# Mutating a minibinder against an archaeal SCP2 domain-containing protein

Target, an SCP2 domain-containing protein from Archaea: MVKYLSTEWAEQAKKKILTELDKAKDLKNMNASLLNVVQNVPPDNKTVYFYFKFVDGNLEELITGSDESIKQKNAEFTITGDYTTFVKISDGTTSSAMALLKGRVKLAGNKMKALTITKPIDTFNACIKKIETEY

Starting binder: DDDEDESDAEALVKLARRINNGGDELDTFLFILYLKMGFDISNIIKNVSDDDARIILEAFAKVLQ

Predicted complex (target, then binder):
């Protein structure tokens, strides 16, 4: 069991994606980068970043941390919201789509492209949901 | 904050009402995103009033134009 958004959690996420998902079949050869801006993370109520990038369905980078250099990765999409909302998305209590619909997270980026990658993003989220996570 | 207790069906009906009343590009995006990310619209329609089901189905038709 690893703590949500920790370095250990990020390493487990990388391993699950690389071992469980096919770049073409599961990830649809996706080209996308996304930065999650997770606000008010316990115990210090700091912002923690979770960034990932796919190139032709291959996971090029997946990192977590509070270092502002992660923010400077120039992601195509940014999702910003409170820690408690991100926990609900991560453990499957709600979907990212419903969190967006209710205004609990905000999406910045090209919305037309966001609609084209919904399936591989859903597959990605389902994969990392399997990580045995402490919240 | 009562917004965290809002059911998924209530949130979808509110979005559908906005679309039916001339919603903007964000409303359309959110509705399409919801549909694409695999919520079972049939299950929601079964569990809401007939009026709310009509509201949701009307928005669905408008989005698909």
């Amino acid at each position: 069991m690893v703590k949500y958004l920790s370095t250990e959690w990020a390493e487990q996420a990388k391993k699950k994606i690389l071992t469980e998902l096919d770049k073409a079949k599961d990830l649809k050869n996706m080209n996308a980068s996304l930065l999650n801006v997770v606000q008010n993370v316990p115990p210090d109520n700091k912002t923690v970043y979770f960034y990932f990038k796919f190139v032709d369905g291959n996971l090029e980078e997946l990192i977590t941390g509070s270092d502002e250099s992660i923010k400077q990765k120039n992601a195509e999409f940014t999702i910003t919201g409170d820690y408690t909302t991100f926990v609900k998305i991560s453990d499957g209590t709600t979907s990212s789509a419903m969190a967006l619909l209710k205004g609990r997270v905000k999406l910045a980026g090209n919305k037309m492209k966001a609609l084209t990658i919904t399936k591989p993003i859903d597959t990605f989220n389902a994969c990392i949901k399997k990580i045995e996570t402490e919240y | 904050d009562d917004d965290e207790d809002e059911s998924d069906a209530e949130a979808l009906v509110k979005l559908a009402r906005r679309i039916n009343n001339g919603g903007d590009e964000l409303d359309t995006f959110l509705f399409i995103l919801y549909l694409k990310m695999g919520f079972d619209i049939s299950n929601i329609i079964k569990n809401v009033s007939d009026d709310d089901a009509r509201i949701i189905l009307e928005a669905f038709a408008k989005v698909l134009q």

Every structure and every effect on binding described here was computed rather than measured.

## Phe29 to Asp

With Phe29 changed to Asp, predicted binding deteriorated sharply from the starting design. In the binder's second helix, Phe29 had rested against the target's Leu107, Lys111, Ala114 and Leu115. The mutant could not be placed reliably, probably because a short, charged side chain cannot replace a ring on this largely nonpolar patch.

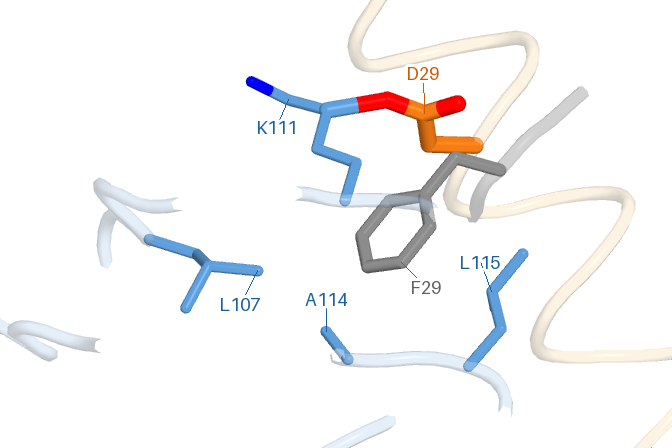
Phe29 to Asp beside target Leu107, Lys111, Ala114 and Leu115, with the old side chain gray, the new one orange and target residues blue. Dashes in these pictures mark polar contacts in a single prediction; the text goes by what most predictions agree on, which may be fewer bonds.

## Lys14 to Arg

Modeling suggested that, upon mutation of Lys14 to Arg, the binder gained affinity. This first-helix lysine had made no lasting contact, whereas arginine grazed the target's Leu101 and Lys102. Its longer reach may have helped, although such faint contacts explain little. This mutant became the current lead.

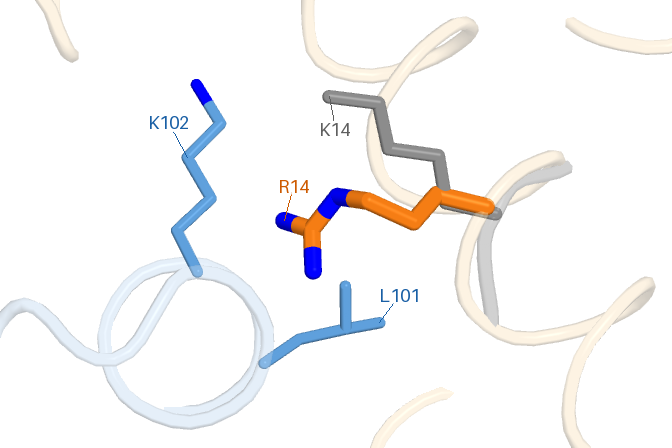
Lys14 to Arg, with target Leu101 and Lys102.

## Ile32 to Lys

The next mutation was Ile32 to Lys, and the predicted outcome was a decline in binding. Both side chains lay against the target's Leu115 from the second helix. Branched, uncharged isoleucine was presumably the better partner for a leucine, and it was kept.

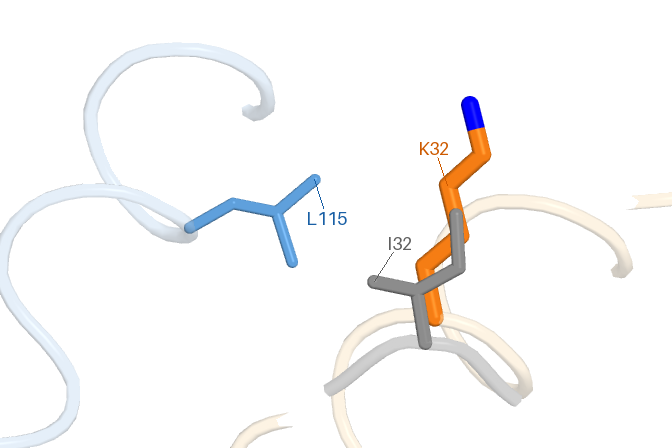
Ile32 to Lys, with target Leu115.

## Arg14 to Tyr, Tyr34 to Trp and Lys36 to Ile

Given Arg14 to Tyr, Tyr34 to Trp and Lys36 to Ile, expected binding was greatly diminished. In the current lead, Arg14 had brushed the target, Tyr34 had covered its Met98 and Leu101, and Lys36 had leaned on its Leu115 and Thr118. No dependable complex emerged. Tryptophan may have crowded the interface, but no single mutation could be blamed.

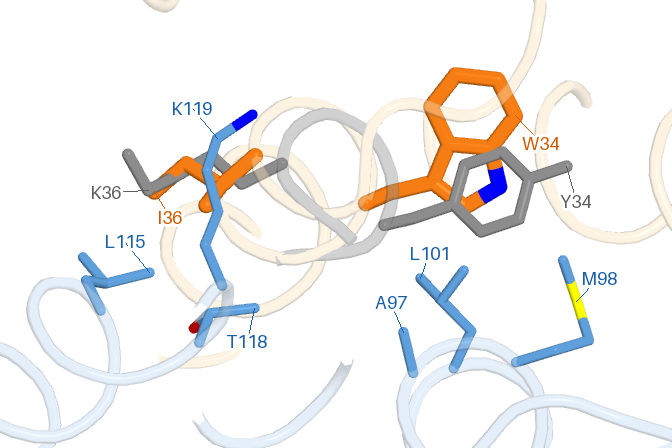
Tyr34 to Trp and Lys36 to Ile, with target Met98, Leu101, Leu115 and Thr118.

## Leu15 to Val

With Leu15 changed to Val, predicted binding fell far below that of the current lead. Both residues met the target's Leu101, so no lost partner explained the drop. Valine is shorter and less suited to helices, and it may have loosened the packing of the first helix.

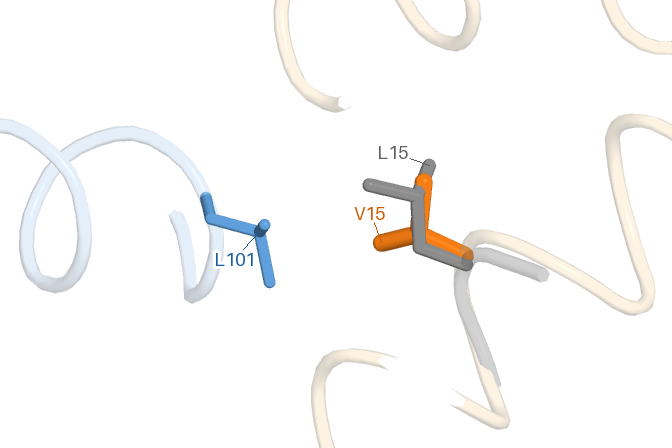
Leu15 to Val, with target Leu101.

## Phe29 to Glu

Modeling suggested that, upon mutation of Phe29 to Glu, the binder lost much of its affinity. As with aspartate, no trustworthy complex replaced the ring's packing against the target's Leu107, Lys111, Ala114 and Leu115. Even with a lysine nearby, a longer acid apparently could not stand in for a broad nonpolar surface.

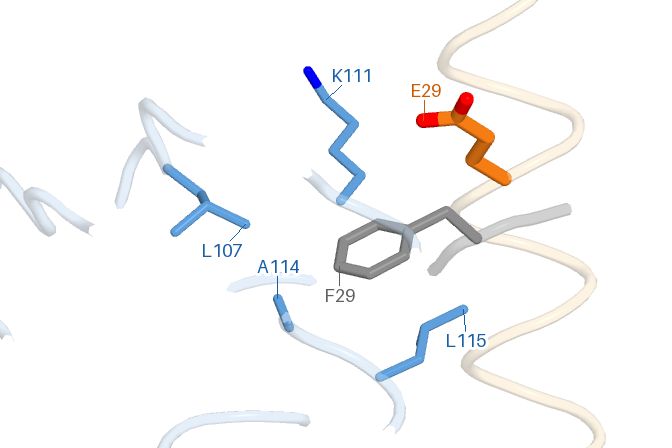
Phe29 to Glu, with target Leu107, Lys111, Ala114 and Leu115.

## Ala16 to Ser, Ser42 to Asp and Asn47 to Gln

Ala16 to Ser, Ser42 to Asp and Asn47 to Gln were introduced together, and the predicted outcome was weaker binding. Position 16 lay in the first helix and the others in the third. None held a contact with the target before or after, so any cause was probably indirect. All three were discarded.

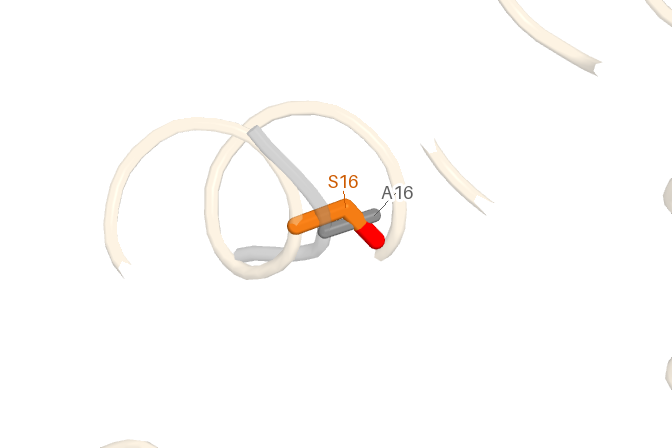
Ala16 to Ser, with no target residue near enough to draw.

## Glu4 to Asp, Tyr34 to Leu and Lys36 to Trp

Given Glu4 to Asp, Tyr34 to Leu and Lys36 to Trp, expected binding was diminished. Position 4, in the opening loop, lost its light touch on the target's Lys88 and Arg104. Leu34 met the target's Ala97 instead of Met98 and Leu101, while Trp36 kept Leu115 but lost Thr118.

Elsewhere, binder Ala11 picked up target Leu101 and binder Leu33 picked up Thr118, but binder Met37 left Asp122. Losing the tyrosine's coverage was one plausible cause among several.

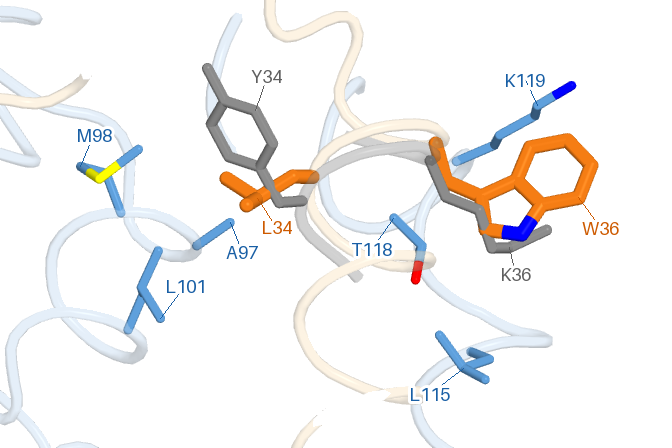
Tyr34 to Leu and Lys36 to Trp, with target Ala97, Met98, Leu101, Leu115 and Thr118.

## Lys36 to Glu

With Lys36 changed to Glu, predicted binding deteriorated steeply. Lysine had lain along the target's Leu115 and Thr118, whereas glutamate only skimmed Thr118 and Lys119. A new contact between binder Leu33 and target Thr118 did not compensate. Negative charge seemed poorly tolerated here, perhaps because the acid was partly shielded from water without forming a salt bridge.

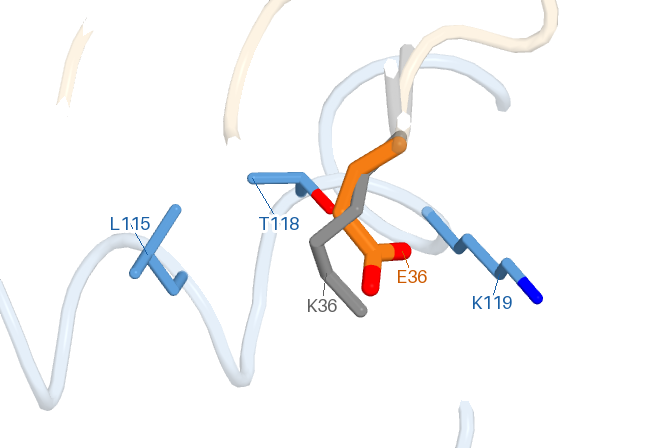
Lys36 to Glu, with target Leu115, Thr118 and Lys119.

## Leu26 to His, Phe29 to Trp and Met37 to Ser

Modeling suggested that, upon mutation of Leu26 to His, Phe29 to Trp and Met37 to Ser, the binder gained affinity. Leu26 had hardly reached the target's Lys111, but His26 hydrogen-bonded to it. Trp29 lost the target's Ala114, kept Leu107, Lys111 and Leu115, and added a hydrogen bond to the Lys111 backbone. Tryptophan can do both jobs because its large ring carries an NH donor.

Ser37 only brushed the target's Ala97 and Asp122, where methionine had packed against both and Thr118. The new hydrogen bonds may have outweighed that loss, though the mutations were not tested separately. All three entered the current lead.

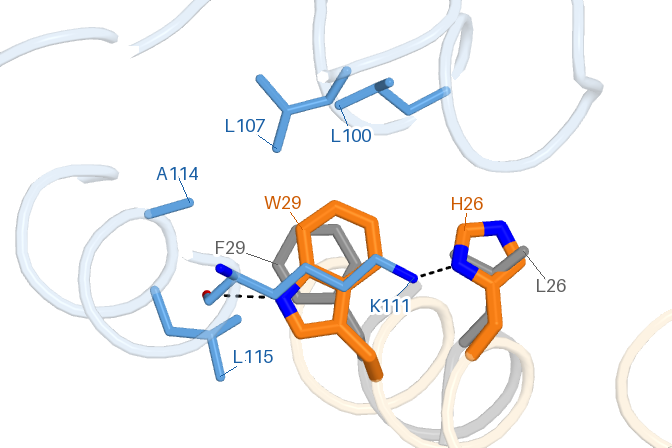
Phe29 to Trp and Leu26 to His, with target Leu107, Lys111, Ala114 and Leu115.

## Ser7 to His, Leu30 to Met and Phe39 to Trp

Ser7 to His, Leu30 to Met and Phe39 to Trp were combined, and the predicted outcome was a large decline. Position 7 still grazed the target's Lys102. Met30 kept the target's Leu101 but lost Leu100. The loop residue Phe39 had sat against the target's Ser95 and Met98, whereas tryptophan merely skimmed Ser95. Thinner nonpolar packing at either site could have contributed.

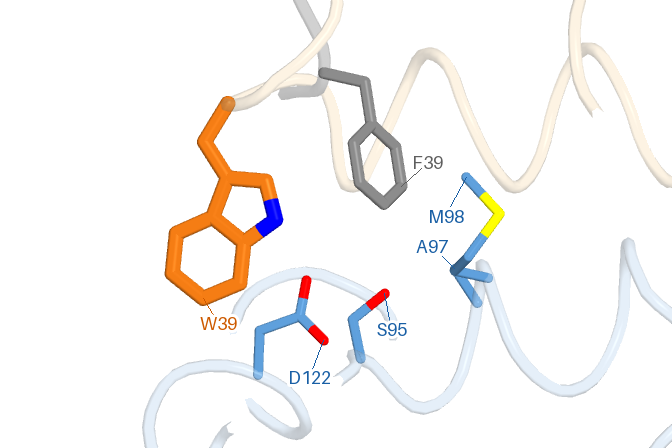
Phe39 to Trp, with target Ser95, Ala97, Met98 and Asp122.

## Asp8 to Thr

Given Asp8 to Thr, expected binding was much diminished. From the first helix, Asp8 had touched the target's Met98 and formed a salt bridge with its Lys102. Neutral threonine kept only Met98, although binder Ala11 gained target Leu101. The missing charge pair was the likeliest cause.

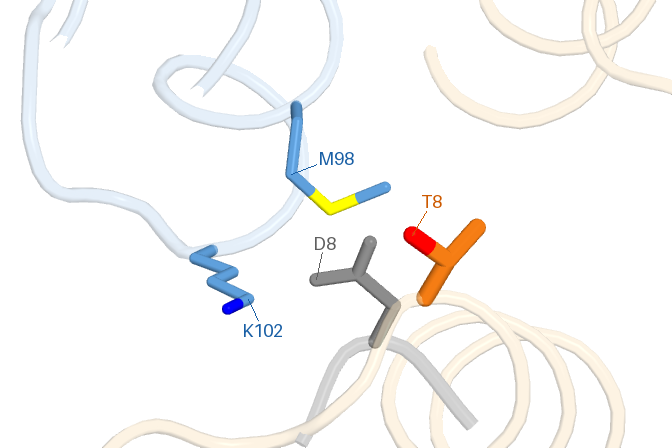
Asp8 to Thr, with target Met98 and Lys102.

## Trp29 to Gln

With Trp29 changed to Gln, predicted binding dropped far below that of the current lead, and no reliable complex was found. Tryptophan had covered the target's Leu107, Lys111 and Leu115 while bonding to the Lys111 backbone. Glutamine can also donate a hydrogen bond and is uncharged, so the three polar substitutions here together suggested that nonpolar bulk mattered most.

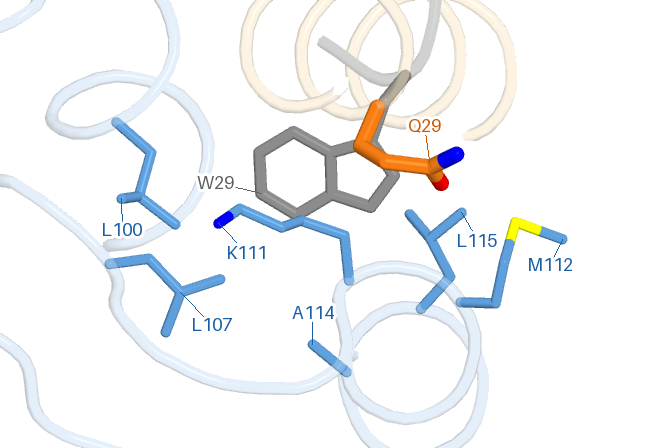
Trp29 to Gln, with target Leu107, Lys111 and Leu115.

## Glu4 to Asp, Ala11 to Tyr and Ser37 to Lys

Modeling suggested that, upon mutation of Glu4 to Asp, Ala11 to Tyr and Ser37 to Lys, the binder lost much of its affinity. In the current lead, Glu4 had formed a salt bridge with the target's Lys88, Ala11 had sat against Lys102, and Ser37 had brushed Ala97 and Asp122. The mutant's placement was uncertain. Tyrosine may not have fitted in alanine's space, but its effect was not isolated.

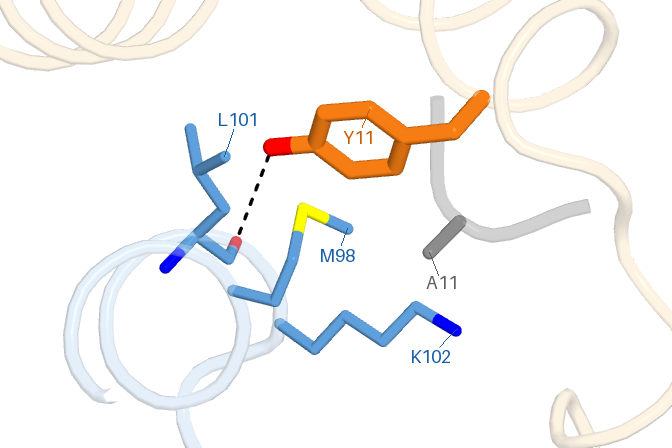
Ala11 to Tyr, with target Met98, Leu101 and Lys102.

## Asp52 to Asn

The next mutation was Asp52 to Asn, and predicted binding was essentially unchanged. Neither residue engaged the target from this fourth-helix position, so its charge seemed unimportant. The current lead kept Asp52.

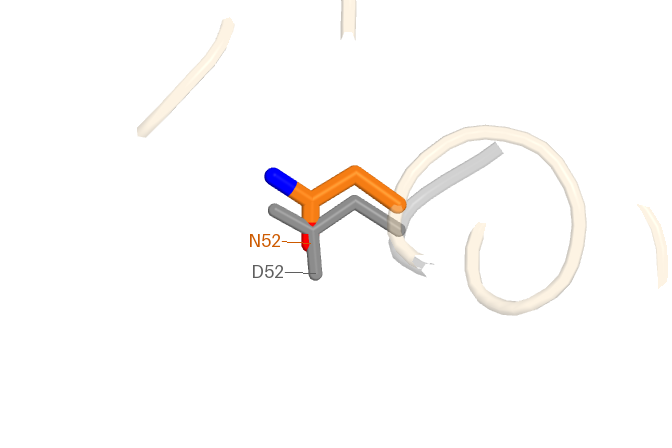
Asp52 to Asn, with no target residue near enough to draw.

## Glu4 to Gln

Given Glu4 to Gln, expected binding was about the same. The salt bridge to the target's Lys88 gave way to a glancing contact. Unlike the pair made by Asp8, this one came from a loop and may have been too mobile to contribute much. Glu4 was retained.

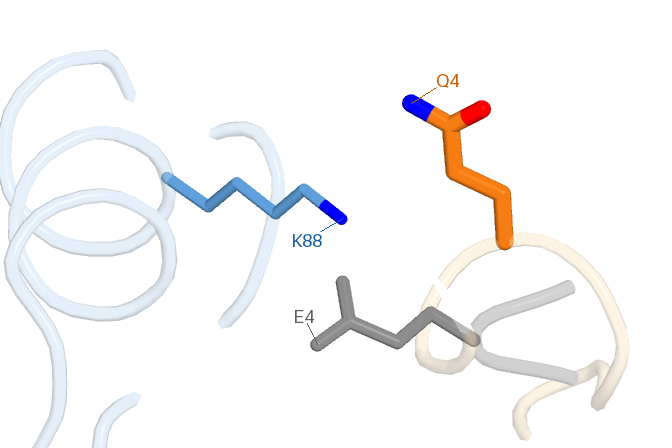
Glu4 to Gln near target Lys88, with the old binder laid onto the new pose.

## Lys36 to Ala

With Lys36 changed to Ala, predicted binding improved over the current lead. Lysine had rested on the target's Leu115, while alanine only grazed Thr118, so added contact did not explain the gain. Alanine favors helices and may have avoided the cost of holding a charge beside a leucine, which would also fit the glutamate result. The mutation was kept.

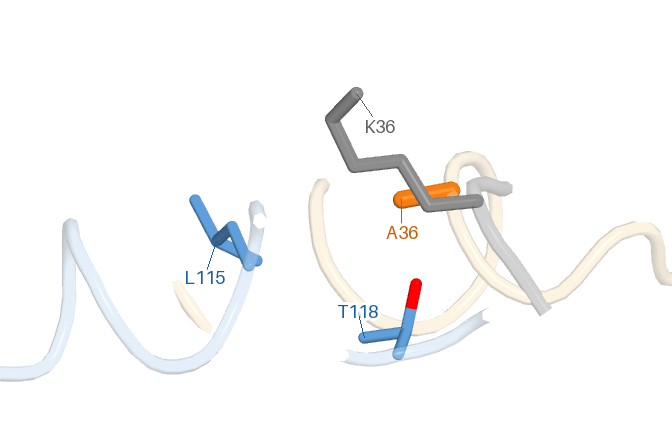
Lys36 to Ala, with target Leu115 and Thr118.

## The final design and what the target asks of a binder

The best design carried Lys14 to Arg, Leu26 to His, Phe29 to Trp, Lys36 to Ala and Met37 to Ser. It was predicted to bind far better than the starting design, with a confidently modeled interface.

Final binder: DDDEDESDAEALVRLARRINNGGDEHDTWLFILYLASGFDISNIIKNVSDDDARIILEAFAKVLQ

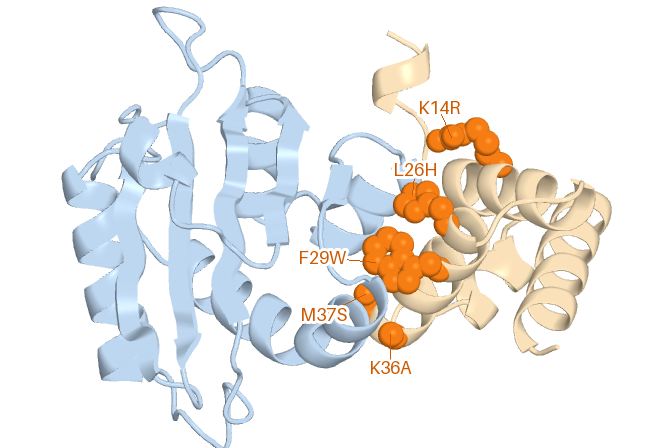
The whole final complex, with the target pale blue, the binder pale orange and the side chains that differ from the start as orange spheres.

The predictions favored a nonpolar core built around an aromatic ring at binder position 29, facing the target's Leu107, Lys111 and Leu115. Binder Leu15, Leu30, Ile32, Leu33, Tyr34 and Phe39 extended that core over the target's Ala97, Met98, Leu100, Leu101 and Leu115.

Around the core, they favored an acid at binder position 8 to pair with target Lys102, which also hydrogen-bonded to the backbone of binder Glu6. Arginine was preferred to lysine at 14, and small, neutral alanine at 36. His26 and Trp29, both hydrogen-bonded to target Lys111, were favored as a set with Ser37. Charge at binder positions 4 and 52 appeared dispensable.

The predictions argued against Asp, Glu or Gln at 29, valine at 15, lysine at 32, threonine at 8 and glutamate at 36. Larger rings at 11, 34 and 39 were also suspect, though each was tried only alongside other mutations.